The target is a type II toxin-antitoxin system RelE/ParE family toxin from Gemmata.

Target sequence: MSAVVSPAAQADTMAIALWYDQQPGRYGTAFNEAVRSAIRAISDAPRQFPPAEDAPTGREFREYFIERFQRRVIYQVRGEDVLVVAVIHSSRRPGAWHRNLPADPPSETT

Starting minibinder sequence: MKKWYDEEQIKYAEGFLKKLVKEAEEKGDKEYIERVEKLAEIQLEIAQNNEEARKLLKKAIKGLKKLIEKS

Structure prediction before any mutation:
């Protein structure tokens, strides 16, 4: 199965990469590569990584930790579907990413 | 196809990318614009399974490449 990245998570990832590229070392490219590798790992085995402990109840959220950049890649698992919903700094308050969660898709709607 | 996210997600991403291209134009530095364009190209691979995100990224990349061509 292959993970889908939400448009908001995509935009936030780009914003982070731009920020790193404006810092000494210009780590924007390396950050983007780390996120791409995280998404590949998530796609290969979406239930291998631990639950996001600050997740709201009723939905299966998990996280991949990017140690180099101290980022949590938060994704939802729903049957065979995987959606990356957020990329956040590990020091962010628990649950800070809940405000930007997409709604669950309505059944039978396209 | 079912969508897993709403139109607000798409509008947020579109607004971000439009602002990104506008800021690149305002700064006018070819090296900066080239770096932004390169970062956006990698994002296409991150968005490989999201046609809507890819369309927004491709539009931004096209805009950035036109700015590079002018500088």

All structures and effects described here come from computed predictions of the interface, not from measurements.

## Mutant 1

With p.Val36Phe and p.Asn49Phe in the starting binder, predicted affinity falls. Phe36 keeps the contact with target Leu18 and adds Met14, while Phe49 trades a hydrogen bond to the backbone of target Ala3 for packing against Val5 and Gln10. Binder Gln9 and Tyr12 lose some packing, so the added bulk may disturb the fit elsewhere.

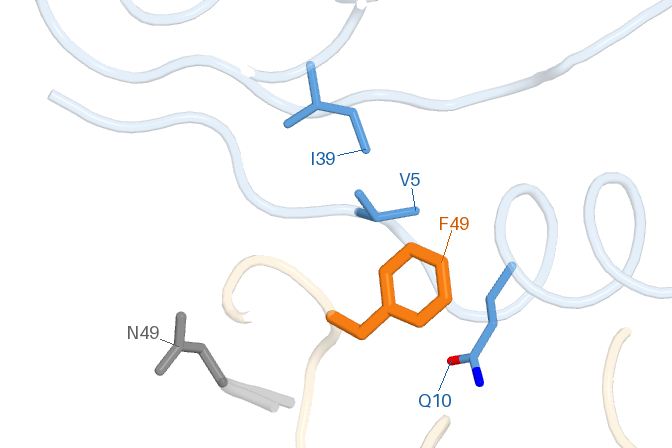
Binder p.Asn49Phe with target Val5, Gln10 and Ile39, the old binder superposed on the new pose (old side chain gray, new orange, target residues blue). Each close-up shows one of several predicted models, with close polar atoms joined by dashes; the text counts only contacts that most of the models share.

## Mutant 2

The mutation p.Gln43Asn leaves predicted affinity essentially unchanged. The shorter amide still hydrogen-bonds to target Gln10 and Asn32 and lies against Met14, although a backbone hydrogen bond to Gln10 disappears. Either amide appears adequate here, and the starting design remains the running best.

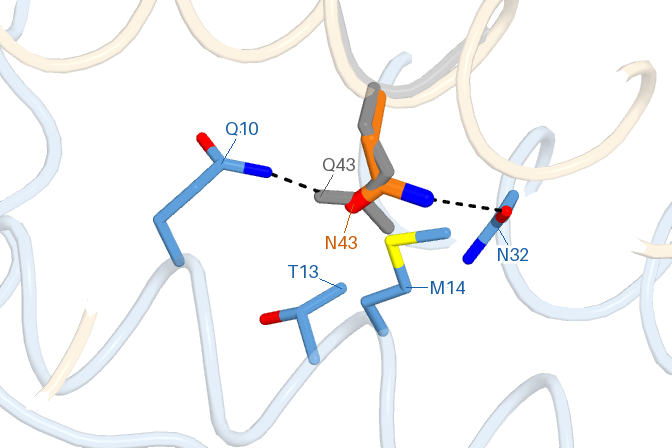
Binder p.Gln43Asn among target Gln10, Thr13, Met14 and Asn32.

## Mutant 3

The p.Val21Leu mutant scores level with the running best and is not kept. Neither side chain at this position in the binder's first helix makes a lasting contact with the target. Neighbouring Leu20 loses its contact with target Met14 at no apparent cost.

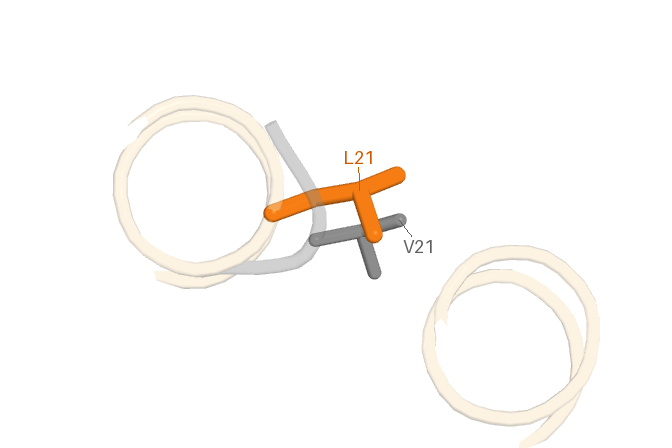
Binder p.Val21Leu, with no target residue near enough to draw.

## Mutant 4

Combining p.Ala13Asp and p.Asn49Thr makes predicted affinity fall sharply. Ala13 rests against target Pro7, which Asp13 only grazes, and Thr49 loses the bond to the backbone of target Ala3. Binder Gln9 also loses hydrogen bonds to target Ser6 and Ala8. A carboxylate is plausibly unwelcome beside a nonpolar proline ring, but the two mutations are not separated.

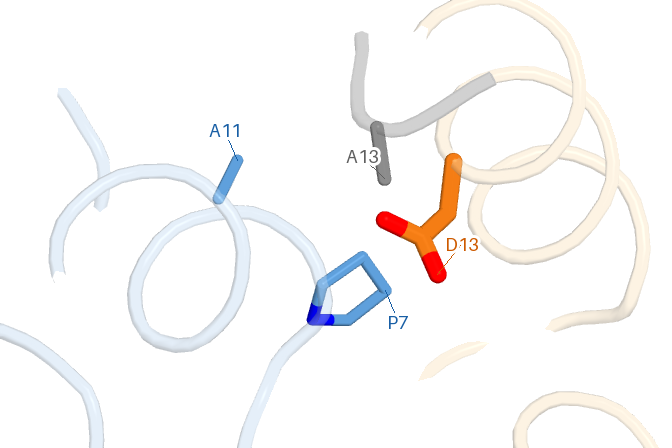
Binder p.Ala13Asp beside target Pro7 and Ala11.

## Mutant 5

A mutant carrying p.Lys3Glu and p.Tyr5Pro scores below the running best. Tyr5, in the binder's N-terminal loop, covers target Ser6, Pro7 and Pro102, and proline retains none of these contacts. Lys3 has only a marginal contact with target Pro105 to lose, so removal of the aromatic ring is the likelier cause.

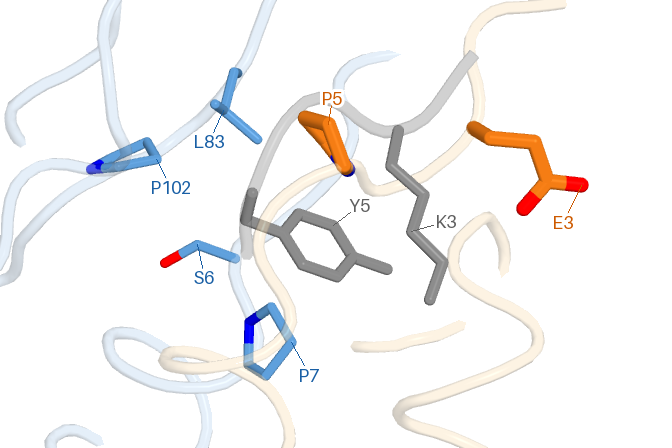
Binder p.Tyr5Pro and p.Lys3Glu with target Ser6, Pro7, Leu83 and Pro102.

## Mutant 6

When p.Leu20Phe accompanies p.Glu45Asp, predicted affinity falls. Phe20 still meets target Met14 and Leu18, and Asp45 preserves the salt bridge to target Arg36. Packing shifts nearby, with binder Tyr32 replacing Val36 against target Leu18, but the contacts offer no clear explanation for the loss.

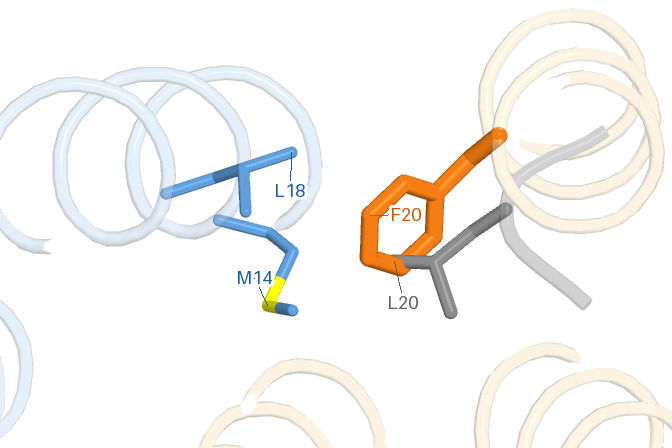
Binder p.Leu20Phe next to target Met14 and Leu18.

## Mutant 7

The pair p.Arg35Tyr and p.Val36Met scores far below the running best. Tyr35 lies against target Asp21 and Arg26 and bonds to the Thr29 backbone, but it cannot reproduce arginine's salt bridge to Asp21. Met36 still touches target Leu18, while binder Leu39 loses contact with target Met14 and Asp21. Both the missing charge pair and the disturbed packing may contribute.

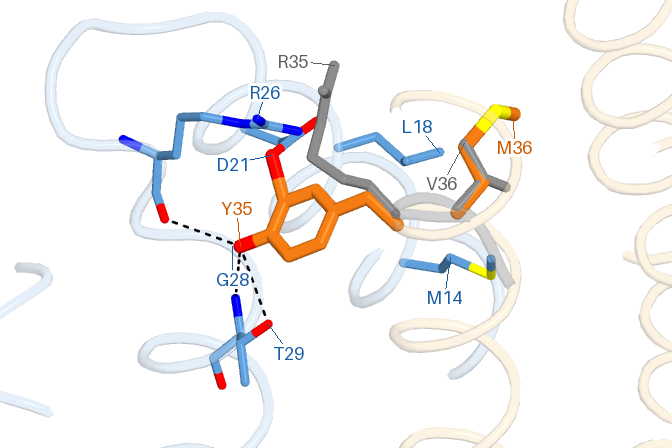
Binder p.Arg35Tyr and p.Val36Met with target Met14, Leu18, Asp21, Arg26, Gly28 and Thr29.

## Mutant 8

With p.Gln9Arg, p.Glu31Met and p.Val36Asp together, predicted affinity falls steeply. The binder cannot be placed reliably on the target, so its new contacts are unknown. Aspartate puts a charge where Val36 meets nonpolar target Leu18, and arginine replaces a glutamine bonded to target Ser6, Ala8 and Asn100. Either could be disruptive, whereas binder Glu31 has only a faint contact with target Arg26 to give up.

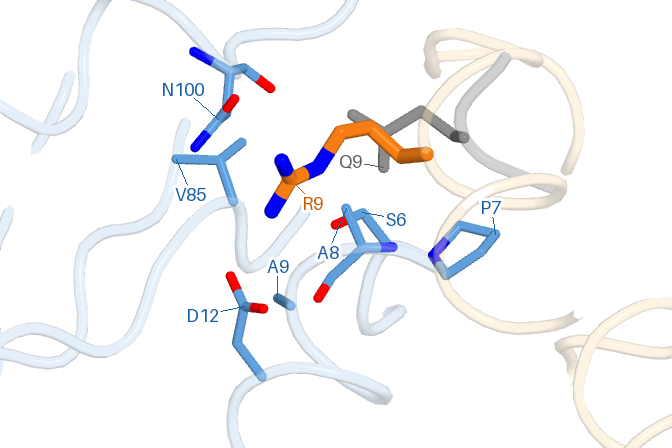
Binder p.Gln9Arg, superposed on the earlier design's pose, with target residues including Ser6, Pro7, Ala8 and Asn100.

## Mutant 9

The mutant with p.Tyr12Met and p.Ile46Tyr scores below the running best. Tyr12 lies along target Ala8, Ala11 and Asp12 and hydrogen-bonds to the aspartate, whereas Met12 merely brushes Ala8. Tyr46 stays against target Val35, Arg36 and Ile39 and bonds to Thr13 and Asn32, but binder Gln9 loses its bonds to target Ser6 and Ala8. The new polar contacts seem insufficient to offset the losses along the binder's first helix.

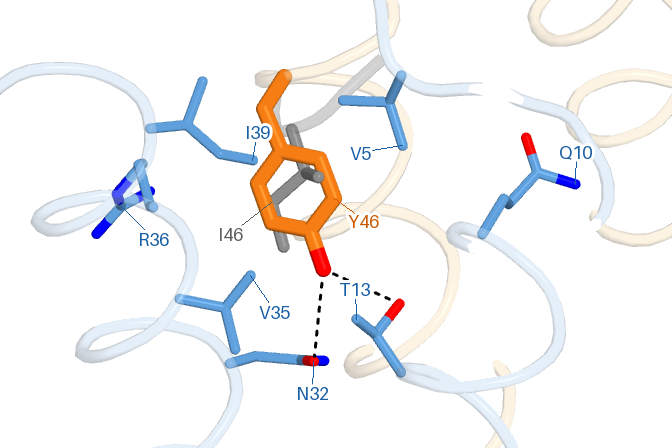
Binder p.Ile46Tyr with target residues including Thr13, Asn32, Val35, Arg36 and Ile39.

## Mutant 10

Introducing p.Ile42Val and p.Asn49Gln has no appreciable effect on predicted affinity, and neither is kept. Val42 retains target Asn32 but no longer reaches Thr29. Gln49 loses the backbone bond to target Ala3 and only skims the target's N-terminus. This suggests that losing that bond does not by itself explain mutants 1 and 4.

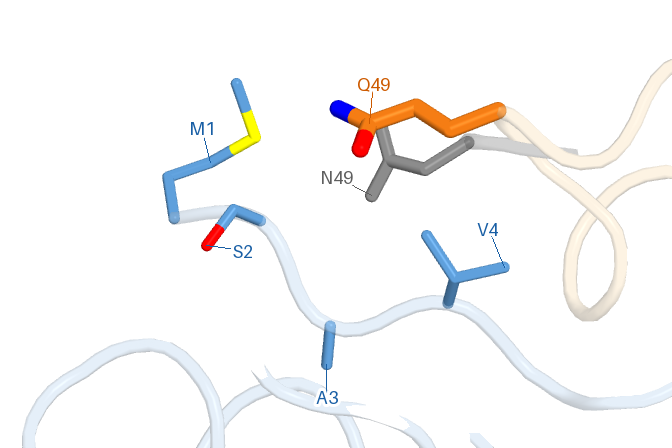
Binder p.Asn49Gln near target Met1, Ser2, Ala3 and Val4.

## Mutant 11

The combination of p.Leu39Phe and p.Ile46Leu scores on a par with the running best, which is still the starting design. Phe39 keeps target Ala17, Leu18, Asp21 and Gly28, gaining Thr29 but losing Met14 and a backbone bond to Asn32. Leu46 retains only target Arg36 and Ile39. Both sites appear to accept some change in hydrophobic shape.

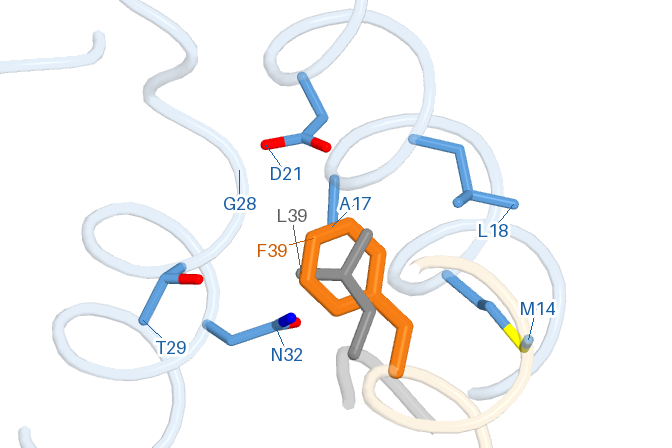
Binder p.Leu39Phe with target Met14, Ala17, Leu18, Asp21, Gly28, Thr29 and Asn32.

## Mutant 12

With p.Lys3Phe, p.Gln9Glu and p.Ala53Ser, predicted affinity rises, and this mutant becomes the running best. Glu9 preserves the contacts with target Ser6, Pro7 and Ala8 but drops the bond to the Asn100 backbone. Phe3 has no persistent partner, and Ser53 lightly touches target Val5, Pro7 and Gln10. A carboxylate may suit the start of the target helix at Pro7, since helix N-termini expose backbone NH groups, but no single mutation can be credited.

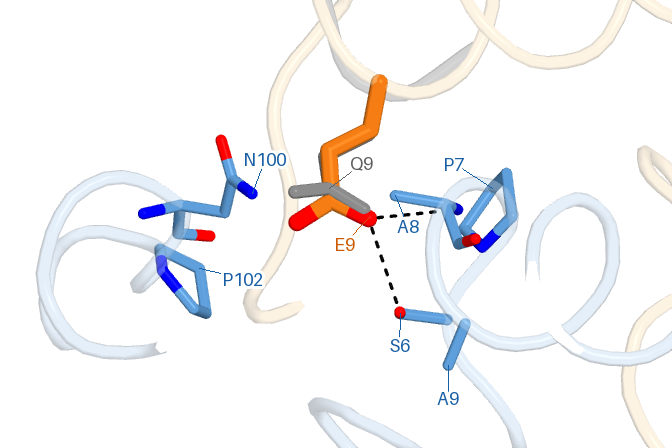
Binder p.Gln9Glu with target Ser6, Pro7, Ala8, Ala9, Asn100 and Pro102.

## Mutant 13

After p.Lys2Thr, predicted affinity holds steady, and the mutation is not carried forward. Neither lysine nor threonine engages the target consistently from this loop position. A salt bridge appears elsewhere, between binder Glu31 and target Arg26, without evident benefit.

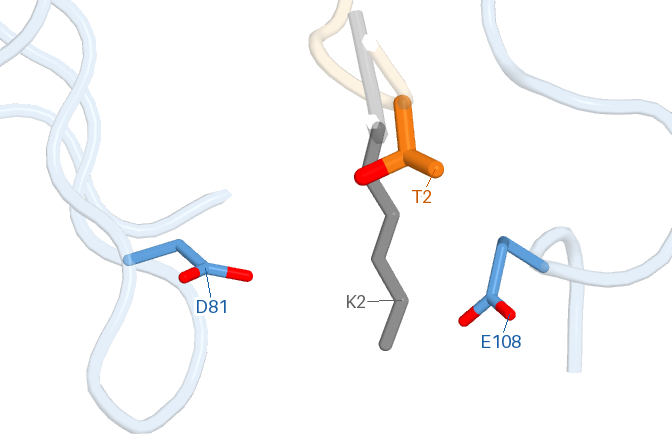
Binder p.Lys2Thr with target Asp81 and Glu108.

## Mutant 14

The single mutation p.Ala13Pro scores far below the running best. Position 13 shifts its contact from target Pro7 to Ala11. Binder Glu9 loses its hold on target Ser6 and Pro7, and binder Tyr5 also parts from that serine. Proline lacks the backbone NH needed for helical hydrogen bonding, so it probably distorts the binder's first helix, and contacts gained elsewhere do not compensate.

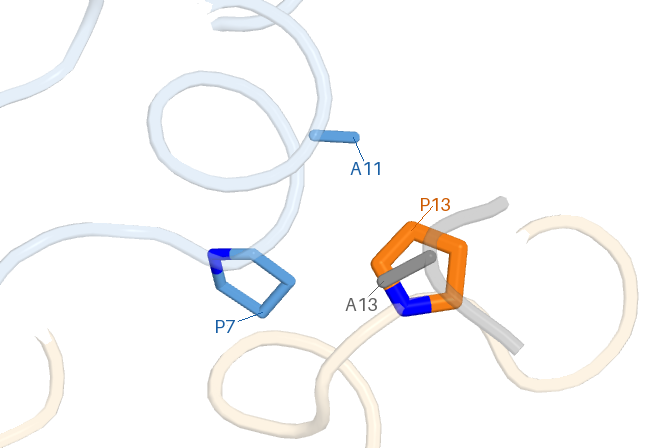
Binder p.Ala13Pro beside target Pro7 and Ala11.

## Mutant 15

Together, p.Met1Ser and p.Phe3Asn score above the running best, and both are carried forward. Position 1 has no stable target contact before or after, Asn3 only grazes target Arg78 and Pro102, and binder Trp4 loses its contact with that proline. These contacts do not explain the gain, although polar side chains may better suit a loop segment with little to pack against.

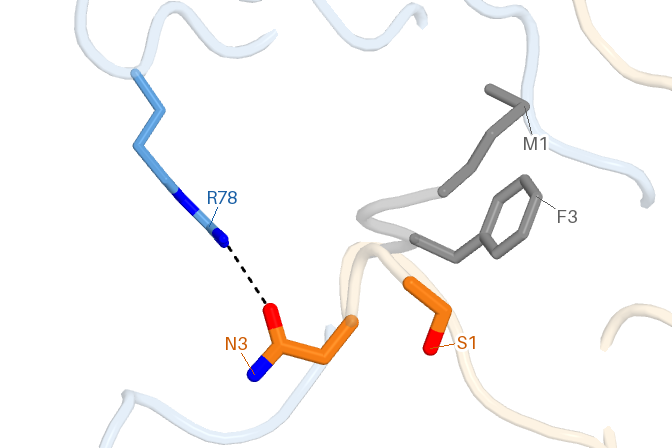
Binder p.Phe3Asn and p.Met1Ser with target Arg78.

## Mutant 16

Adding p.Tyr5Phe and p.Ala13Leu leaves predicted affinity about where it is, so the running best stands. Phe5 extends from target Ser6 and Pro7 to Val5, Leu83 and Pro102, and Leu13 reaches target Gln10 and Ala11 as well as Pro7. Binder Trp4, however, loses target Gln76 and Val82, which may offset these gains. Position 13 apparently has room for a larger nonpolar, helix-compatible residue.

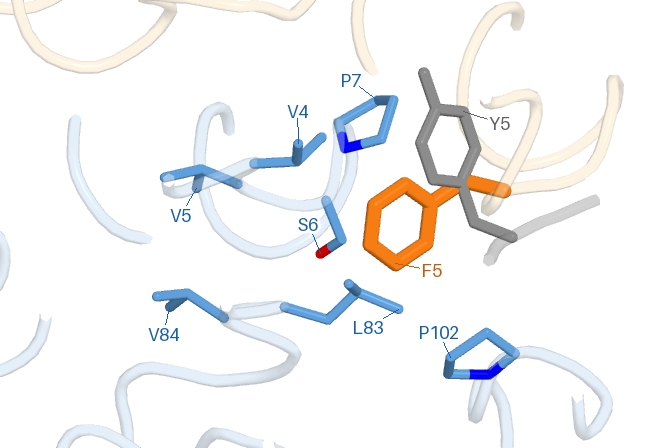
Binder p.Tyr5Phe with target residues including Val5, Ser6, Pro7, Leu83 and Pro102.

## Mutant 17

With p.Ile42Glu alone, predicted affinity rises, giving a new running best. Isoleucine lies against target Thr29 and Asn32, but its side chain offers their polar groups no partner. Glutamate keeps that packing and hydrogen-bonds to both, which probably accounts for the gain. Valine at this position in mutant 10 offers no such bonds.

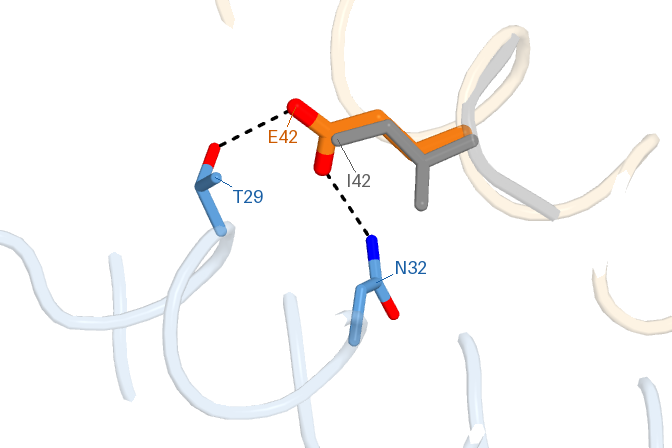
Binder p.Ile42Glu beside target Thr29 and Asn32.

## Mutant 18

A mutant combining p.Trp4Phe with the reversions p.Glu9Gln and p.Glu42Ile scores below the running best. The smaller ring of Phe4 keeps target Arg78, Asp81 and Leu83 but loses Gln76 and Val82. Gln9 regains the backbone bond to target Asn100, while Ile42 forfeits the bonds to target Thr29 and Asn32. Undoing mutant 17 probably contributes, so the cost of shrinking the ring remains uncertain.

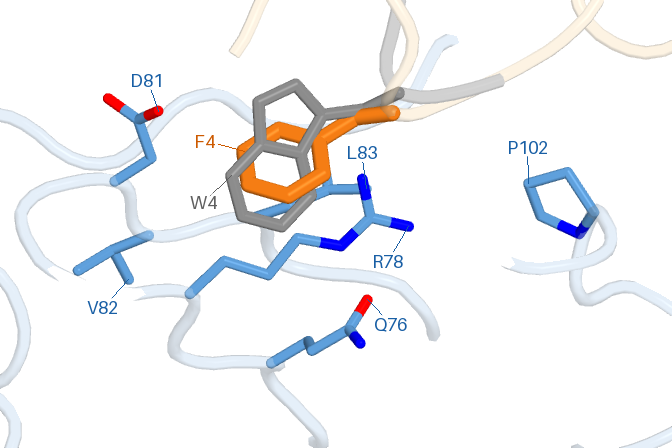
Binder p.Trp4Phe with target Gln76, Arg78, Asp81, Val82, Leu83 and Pro102.

## Mutant 19

The p.Glu9Asp mutant scores about the same as the running best and is not adopted. The shorter acid loses target Ser6 and Pro7 but still touches Ala8 and bonds to its backbone, and binder Tyr12 gains packing against target Asp12. This fits the idea that a carboxylate near the start of the target helix matters more than the bond to target Ser6.

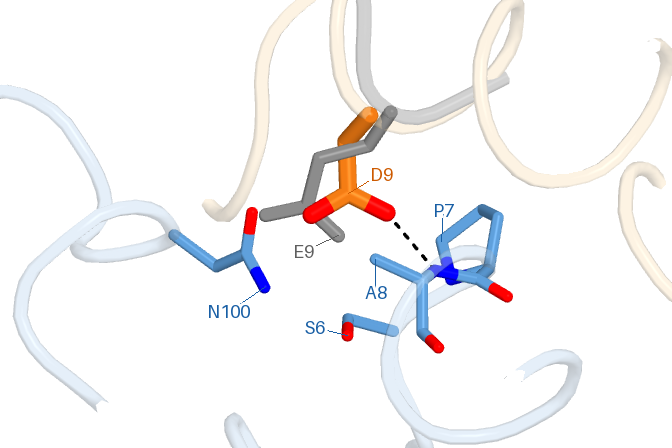
Binder p.Glu9Asp with target Ser6, Pro7, Ala8 and Asn100.

## Final design

The overall best is mutant 17, which scores far above the starting design and has a confidently predicted interface. Relative to the start, it carries p.Met1Ser, p.Lys3Asn, p.Gln9Glu, p.Ile42Glu and p.Ala53Ser.

Final sequence: SKNWYDEEEIKYAEGFLKKLVKEAEEKGDKEYIERVEKLAEEQLEIAQNNEESRKLLKKAIKGLKKLIEKS

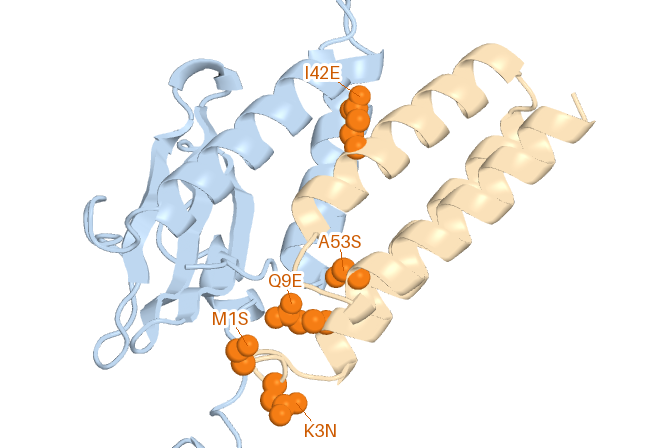
The final complex, with the target pale blue, the binder pale orange and the side chains that differ from the start as orange spheres.

## What the predictions favor

In the binder's N-terminal loop, the predictions favor aromatic residues at positions 4 and 5, with Trp4 on the target strands around Arg78 and Leu83, and Tyr5 or Phe5 against target Ser6 and Pro7. Polar residues at binder positions 1 and 3 are favored as a pair. In the first helix, an acid of either length fits at position 9, facing the backbone of target Ala8, and Tyr12 bonds to target Asp12. Position 13 suits a nonpolar helix former such as alanine or leucine.

The target surface around Met14 and Leu18 is covered by hydrophobic binder residues Phe16, Leu20, Val36 and Leu39, while binder Ile46 lies against target Val35 and Ile39. Around these, the favored designs match polar groups: binder Arg35 with target Asp21, binder Glu45 with target Arg36, and an amide at position 43 with target Gln10 and Asn32. The best-isolated gain comes from glutamate at position 42, which both packs against and hydrogen-bonds to target Thr29 and Asn32.

The predictions most clearly disfavor proline at binder position 13. Combined mutants also argue, less directly, against aspartate at 13 or 36, larger residues at 36, and removal of Arg35 or the rings at 5 and 12. Added bulk at the interface brings no predicted gain in these mutants, even where it creates new contacts.